# Supplementary Note: Single Mutations in a Helical Minibinder Against Phage Endonuclease I

The target was phage endonuclease I from Campylobacterales, and the binder was a minibinder of 63 residues. Every structure described here was modelled, and every binding outcome was predicted from those models of target and binder together; nothing was measured.

Target sequence: MTSNKNSKGEGLRSGFEVRLTNELARRGVAYEYEAIRIPYTPKSVRHYVPDLILENGIIIEIKGRFTSADRQKHKYIKQCYPDLDIRFVFQRSTQKLSKTSQTTYAKWCETNGFKYNDGYIPLSWAKEPKNETNLIHIQHWRRQK

Starting binder sequence: MSRLERLRRIIRTLERQIEITEEIARSNPSERAEAQAALRSLREFLAAVQAMARRAAEEERRQ

This is the structural model for those sequences.
């Protein structure tokens, strides 16, 4: 039995993911968890499995900690696919990148052109019009069952 | 942005990724198999989006 099972019976990676997906389910917002696998190429072929995709195509990354490896990964992904709409939801976006940095996760997102929110997935994101670019990618990169 | 413009941007993105992945396959023997698998998928995707763009162009002509 996993300690991180949500109301839909999905085994998740954290209690924060459980809370966020339960909120989506309670509000009747459709989503898919870890459903796509996008190749990207920082001198090798790598693959990115987003945490959530919403029915309208918005891709959501859920982060408690946002490490330097995470940040480099998302820079490469944005370089490869500049038109994908990937957004972050942080437990605490005012956290600094490191002990020696004055830059917060929020500021990093602003500087690098990523939408983000703190603590919850905004309902307004689920109500945005279908993102056709994202949906085309999602259809193609869907993981095989 | 129009649907046709959106599709053409996706085409350009895929063309760049194919070019980069071809270089990886050519220059990096340890990555060659993974790069070739990615190329097959990227080329299938490019073909699909090109077909979508042709249909969108036909639809714009009817307007």
């Amino acid at each position: 039995m996993t300690s991180n099972k949500n109301s839909k019976g999905e085994g998740l990676r954290s209690g924060f993911e459980v809370r966020l997906t339960n909120e989506l389910a309670r509000r009747g917002v459709a989503y898919e968890y870890e459903a796509i696998r996008i190749p990207y190429t920082p001198k090798s072929v790598r693959h990115y499995v987003p945490d959530l995709i919403l029915e309208n195509g918005i891709i959501i990354e859920i982060k408690g900690r946002f490490t330097s490896a995470d940040r480099q990964k998302h820079k490469y992904i944005k370089q490869c696919y500049p038109d994908l709409d990937i957004r972050f939801v942080f437990q605490r976006s005012t956290q600094k990148l490191s002990k020696t940095s004055q830059t917060t996760y929020a500021k990093w997102c602003e500087t690098n052109g990523f939408k983000y929110n703190d603590g919850y997935i905004p309902l307004s994101w689920a109500k945005e019009p279908k993102n056709e670019t994202n949906l085309i990618h999602i259809q193609h990169w869907r993981r095989q069952k | 942005m129009s649907r046709l413009e959106r599709l053409r941007r996706i085409i350009r993105t895929l063309e760049r990724q194919i070019e980069i992945t071809e270089e990886i396959a050519r220059s990096n023997p340890s990555e060659r198999a993974e790069a070739q698998a990615a190329l097959r998928s990227l080329r299938e995707f490019l073909a699909a989006v090109q077909a979508m763009a042709r249909r969108a162009a036909e639809e714009e002509r009817r307007q």

## E31Q

The first candidate carried E31Q, in helix 2 of the binder, and was a better predicted binder than the starting design. In the starting model, E31 packed against target S44 and made no other steady contact. Q31 kept that packing and added a hydrogen bond from its side chain to the backbone of target V45. Glutamine is close to glutamate in size but carries no charge, so the extra hydrogen bond, gained without a charge to bury, may account for the preference. E31Q was carried forward, and this design became the incumbent.

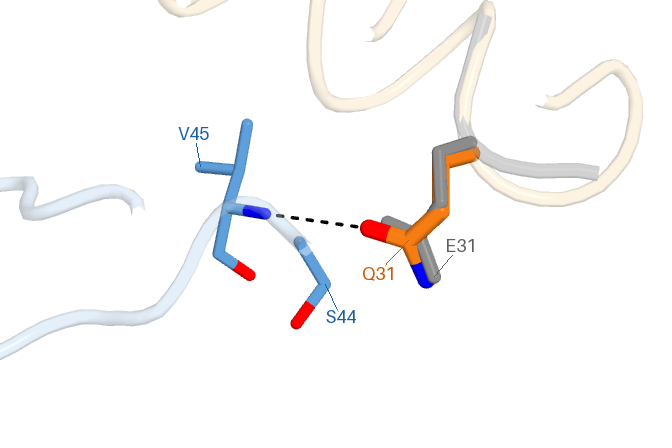
Close-up of E31Q, with the old side chain in gray, the new one in orange and target residues S44 and V45 in blue. The close-ups each come from a single predicted structure, whose polar contacts are dashed; only those that persist from model to model count as bonds in the text.

## A38W

With A38W, also in helix 2, the candidate was a poorer predicted binder than the incumbent. A38 had packed against target V45 alone. The much larger W38 reached P39, V45 and W141 of the target, while binder R6, over in helix 1, lost its packing on target T133. More contact at position 38 therefore did not bring better predicted binding. Tryptophan's bulk may have been too great for the space available, although the contacts alone do not prove it. The incumbent kept A38.

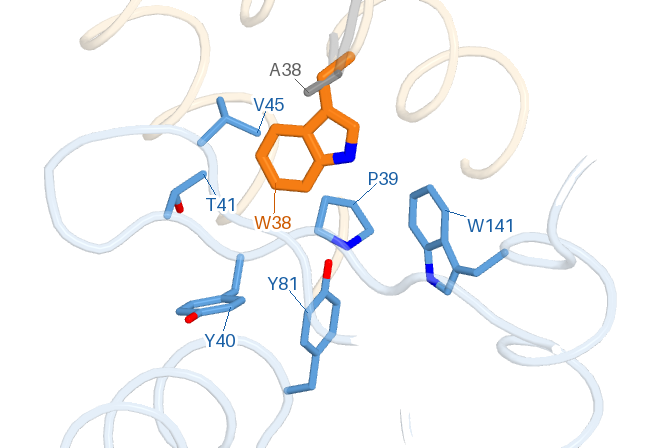
Close-up of A38W with target residues P39, Y40, T41, V45, Y81 and W141.

## S30G

The S30G candidate, altered near the start of helix 2, was predicted to bind about as well as the incumbent. Neither S30 nor G30 had a steady contact with the target, and no other contact changed. Glycine removes a small polar side chain and generally makes a helix more flexible, but any such effect was not visible in the prediction. A position that does not touch the target would be expected to matter little to binding, which fits the result. The incumbent was left unchanged.

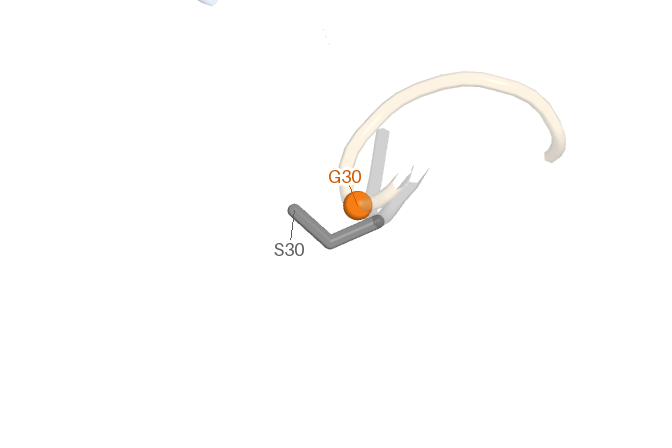
Close-up of S30G; no target residue lies close enough to be drawn.

## A48K

A48K, further along helix 2, gave a better predicted binder than the incumbent. A48 had no steady contact with the target, whereas K48 formed a hydrogen bond to target H140. Other contacts shifted as well: binder E34 gained a salt bridge with target R37 and binder E44 came to pack on H140, while A38 lost its packing on V45. The likeliest reason for the gain is that a long polar side chain could reach a histidine that alanine could not, though the changes elsewhere may have contributed. The design with K48 became the new incumbent.

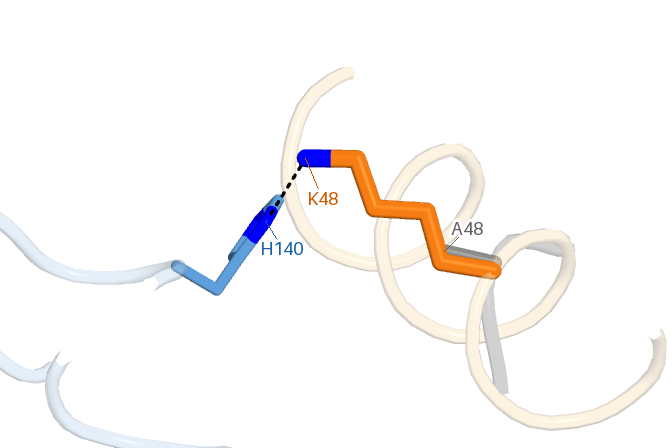
Close-up of A48K with target residue H140.

## A35Y

Tyrosine at position 35 of helix 2 made the candidate a poorer predicted binder than the incumbent. A35 had only grazed target V45, and Y35 packed firmly against it. Binder A38 also regained packing on V45, and R6 packed on target E132. Against these gains, binder Q17 lost its hydrogen bond to target T41, and both I24 and Q31 lost their packing on target S44. The large aromatic ring may have crowded its surroundings and cost more than it gave. A35 stayed in the incumbent.

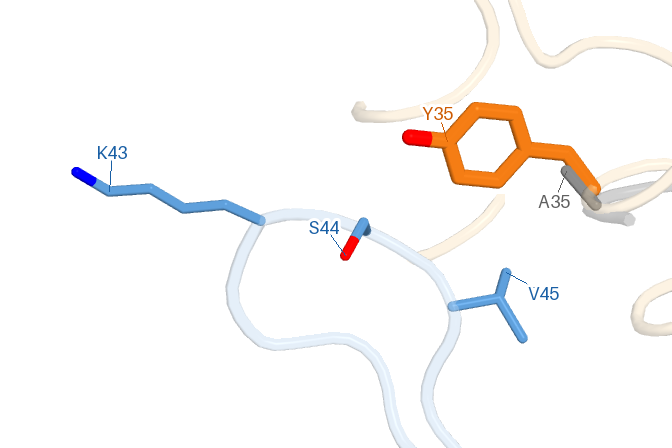
Close-up of A35Y with target residues K43, S44 and V45.

## R16E

Reversing the charge at position 16, in helix 1, yielded a poorer predicted binder than the incumbent. R16 had made only marginal contact with target P82, and E16 made no steady contact at all. Elsewhere, binder M52 began to pack on target I136, which did not rescue the candidate. The contact lost was too small to explain the result by itself. One possible reason is charge: the acidic residue D83 follows P82 in the target, and a negative side chain would suit that neighbourhood less well than a positive one. R16 was retained.

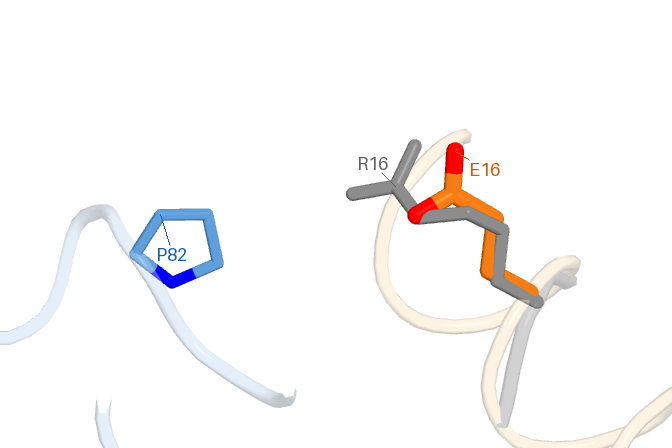
Close-up of R16E with target residue P82.

## E34L

Replacing E34 in helix 2 with leucine left predicted binding about level with the incumbent. E34 had been busy, with a salt bridge to target R37, a hydrogen bond to target H47, and packing on V45 and H47. L34 retained only the packing on V45, and binder R6 gained packing on target E132. Losing several polar contacts thus carried no clear predicted penalty. Leucine's greater hydrophobicity beside V45 may have offset the loss. E34 remained in the incumbent.

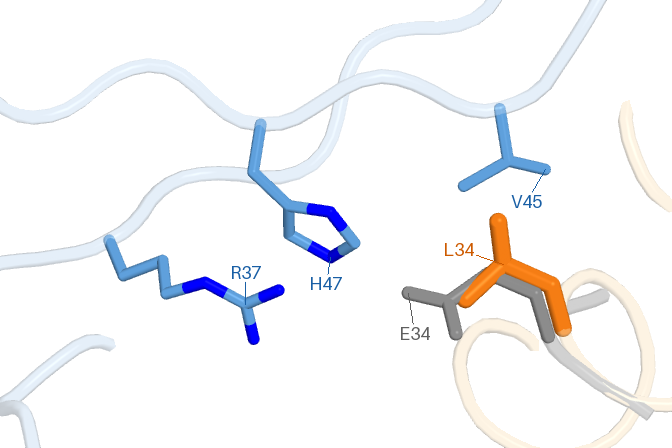
Close-up of E34L with target residues R37, V45 and H47.

## F45W

The F45W candidate exchanged one aromatic residue of helix 2 for a larger one, and it matched the incumbent in predicted binding. F45 had packed on target I136, H137, H140 and W141. W45 stayed against I136 and H140 and added Q139, but no longer packed on H137 or W141. At a distance, binder E34 lost its contacts with target R37 and H47, while R6 gained packing on E132. Both side chains are large, flat and hydrophobic, which may be why the exchange was tolerated. F45 was kept.

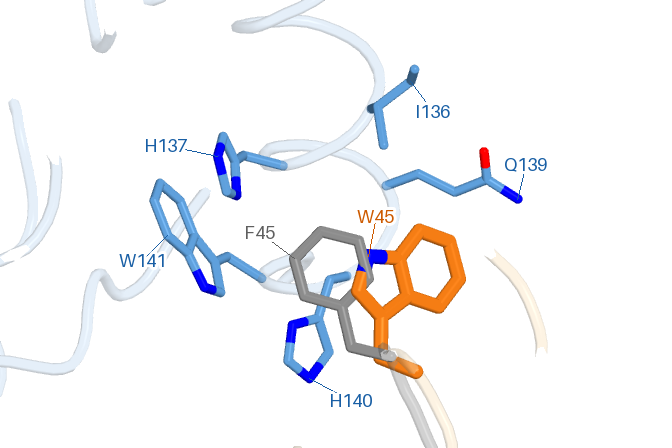
Close-up of F45W with target residues I136, H137, Q139, H140 and W141.

## Q17P

Proline at position 17, within helix 1, made for a poorer predicted binder than the incumbent. The side chain of Q17 had hydrogen-bonded to target T41 and to the backbone of target C80, and had packed on C80 and Y81. P17 only brushed against those three residues. Binder R6 gained packing on E132 and a hydrogen bond to T133, and R9 packed on D83, without making up the difference. Proline cannot supply the backbone hydrogen bond that a helix normally uses, so strain in helix 1 may have added to the lost contacts. Q17 stayed in place.

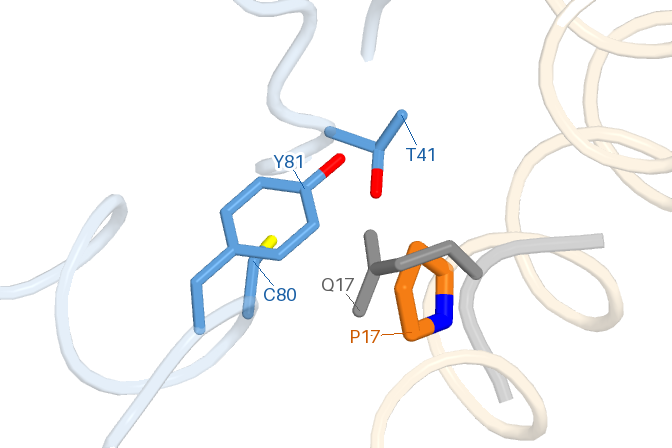
Close-up of Q17P with target residues T41, C80 and Y81.

## I20Y

With I20Y, one turn further along helix 1, the candidate was predicted to bind about as well as the incumbent. I20 had touched target T41 only lightly, and Y20 did the same despite its larger, more polar side chain. The one other change was new packing of binder R6 on target E132. Since the tyrosine established no firm contact of its own, a nearly unchanged prediction is unsurprising. The incumbent continued with I20.

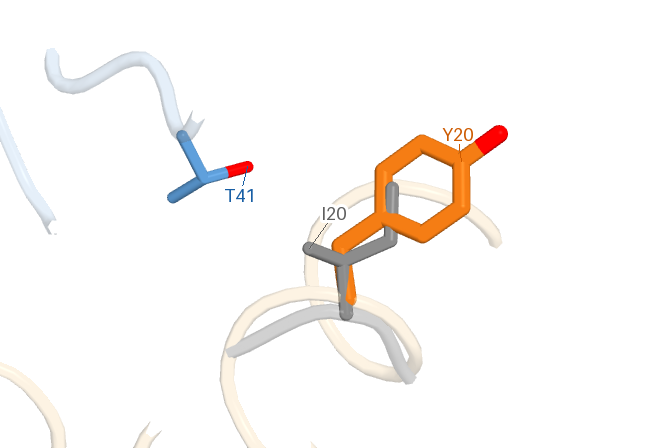
Close-up of I20Y with target residue T41.

## A38L

A38L returned to the helix 2 position where tryptophan had been tried, and the candidate was a better predicted binder than the incumbent. A38 was by then making only slight contact with target P39 and V45. L38 packed on both and on W141 as well. Binder M52 also gained packing on I136, while Q17 lost its packing on Y81 and E34 lost its salt bridge with R37 and its hydrogen bond to H47. L38 touched the same three target residues as W38 had, so the difference may lie in size, with leucine filling a hydrophobic space that tryptophan overfilled. L38 was carried into the new incumbent.

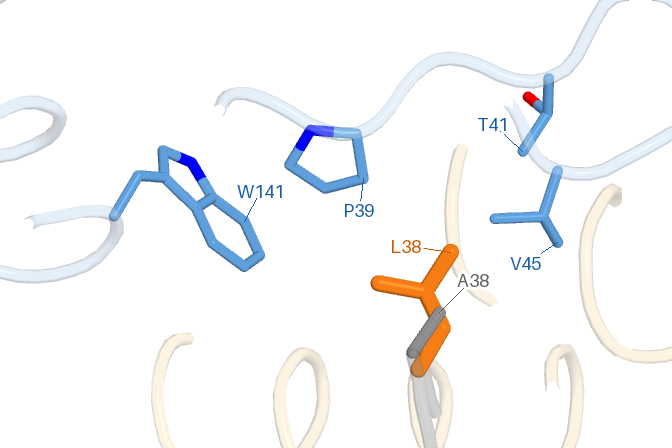
Close-up of A38L with target residues P39, T41, V45 and W141.

## Q31E

This mutation restored the original glutamate at position 31, now alongside L38 and K48, and left predicted binding about the same as the incumbent's. Q31 had packed on target S44 and hydrogen-bonded to the backbone of V45, and E31 made both of those contacts too. In the starting model, glutamate had lacked the hydrogen bond. Its presence here may explain why the two residues were now hard to separate. The incumbent kept Q31.

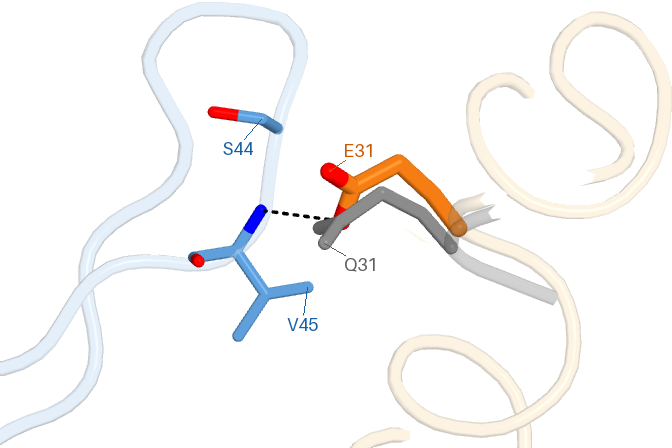
Close-up of Q31E with target residues S44 and V45.

## L38S

Serine in place of L38 gave a poorer predicted binder than the incumbent. L38 had packed on target P39, V45 and W141; S38 held on only to V45. Binder Q17 regained packing on Y81, which was not enough to compensate. Serine is small and polar, so it probably left the hydrophobic surface around P39 and W141 poorly covered. L38 was retained.

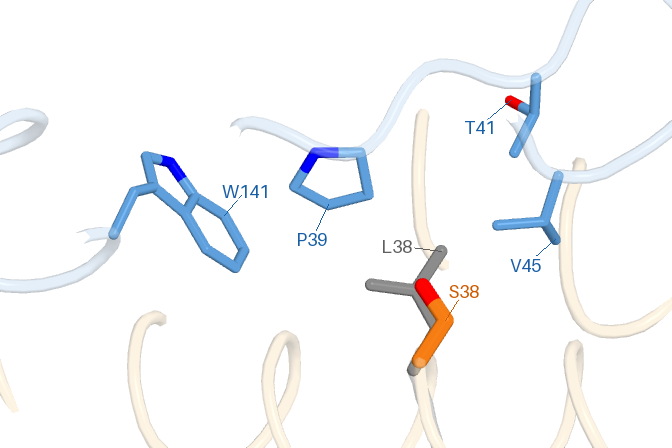
Close-up of L38S with target residues P39, T41, V45 and W141.

## Q17L

The Q17L candidate was about equal to the incumbent in predicted binding. The side chain of Q17 had hydrogen-bonded to T41 and to the backbone of C80 while packing on C80. L17 gave up both hydrogen bonds but packed on C80 and Y81, and binder E44 lost its packing on H140. Added hydrophobic contact may have paid for the lost polar contacts. Unlike proline, leucine is also at ease in a helix. Q17 remained in the incumbent.

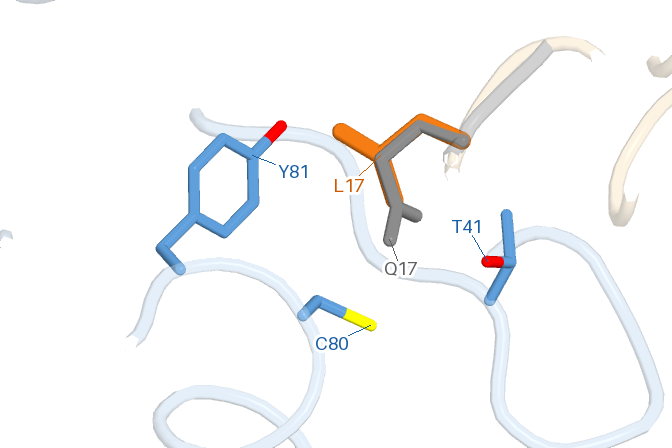
Close-up of Q17L with target residues T41, C80 and Y81.

## R3L

Near the start of helix 1, R3L produced a candidate predicted to bind about as well as the incumbent. R3 had packed on target E132 and formed a salt bridge with it, whereas L3 had no steady contact with the target. No other contact changed, so the models show nothing that replaced the lost salt bridge. A charged pair at the surface often contributes little because water competes for both partners, and that may be the case here. R3 was kept.

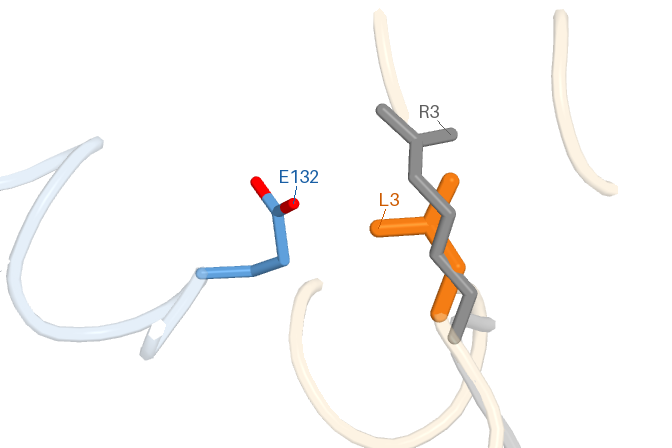
Close-up of R3L with target residue E132.

## R3N

R3N, a shorter polar replacement at the same position, also left predicted binding about level with the incumbent. N3 made no steady contact, so the packing and the salt bridge with E132 were lost again. This time binder R6 packed on target E132 and T133, which may have covered part of the loss. The leucine candidate had fared similarly without that help, so the compensation was probably not essential. The incumbent stood.

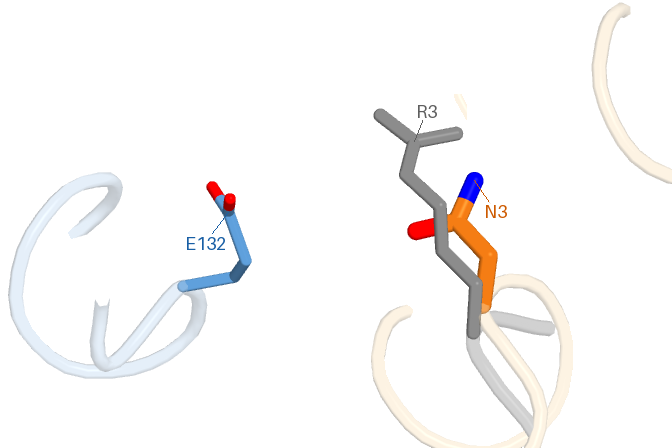
Close-up of R3N with target residue E132.

## The Final Design

The best design overall was the one that combined E31Q, A48K and A38L. It was a far better predicted binder than the starting design, and its modelled interface was predicted with confidence.

Final binder sequence: MSRLERLRRIIRTLERQIEITEEIARSNPSQRAEAQALLRSLREFLAKVQAMARRAAEEERRQ

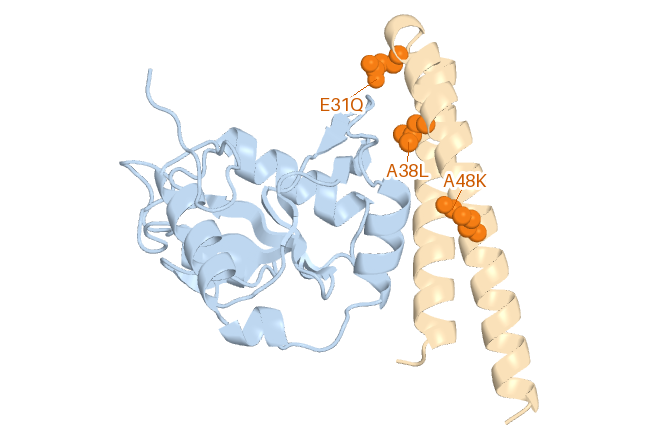
The whole final complex, with the target in pale blue, the binder in pale orange and the side chains that differ from the start shown as orange spheres.

## What This Target Wants From a Binder

The predictions favor a two-helix binder whose second helix lays hydrophobic side chains along target P39, V45, I136 and W141. Position 38 was the most clearly defined: leucine was preferred, while alanine and serine covered too little and tryptophan, tried before K48 was present, did worse than alanine. Position 45 suits a large aromatic residue, with phenylalanine and tryptophan predicted to be equivalent. L42 on W141 and I10 on T133 and I136 belong to the same hydrophobic contact, though neither was varied.

Around this core, the predictions favor polar side chains that can reach the target. Lysine at 48, hydrogen-bonded to H140, was preferred to alanine. At position 31, glutamine was favored over glutamate at first but not once L38 and K48 were in place, so either seems acceptable. Position 17 accepted glutamine or leucine, and position 34 accepted glutamate or leucine, which suggests that packing there can stand in for hydrogen bonds or salt bridges.

On helix 1, arginine at 16 was favored over glutamate, and R9 formed a salt bridge with D83, so positive charge appears to suit that side of the target. The salt bridge from R3 to E132 looked dispensable, since leucine and asparagine did as well.

The predictions advise against proline at 17, tyrosine at 35, a negative charge at 16, and either excess bulk or a small polar residue at 38. They also caution against judging a mutation by its new contacts alone: W38 and Y35 both touched more of the target at their own positions, yet both were predicted to bind less well.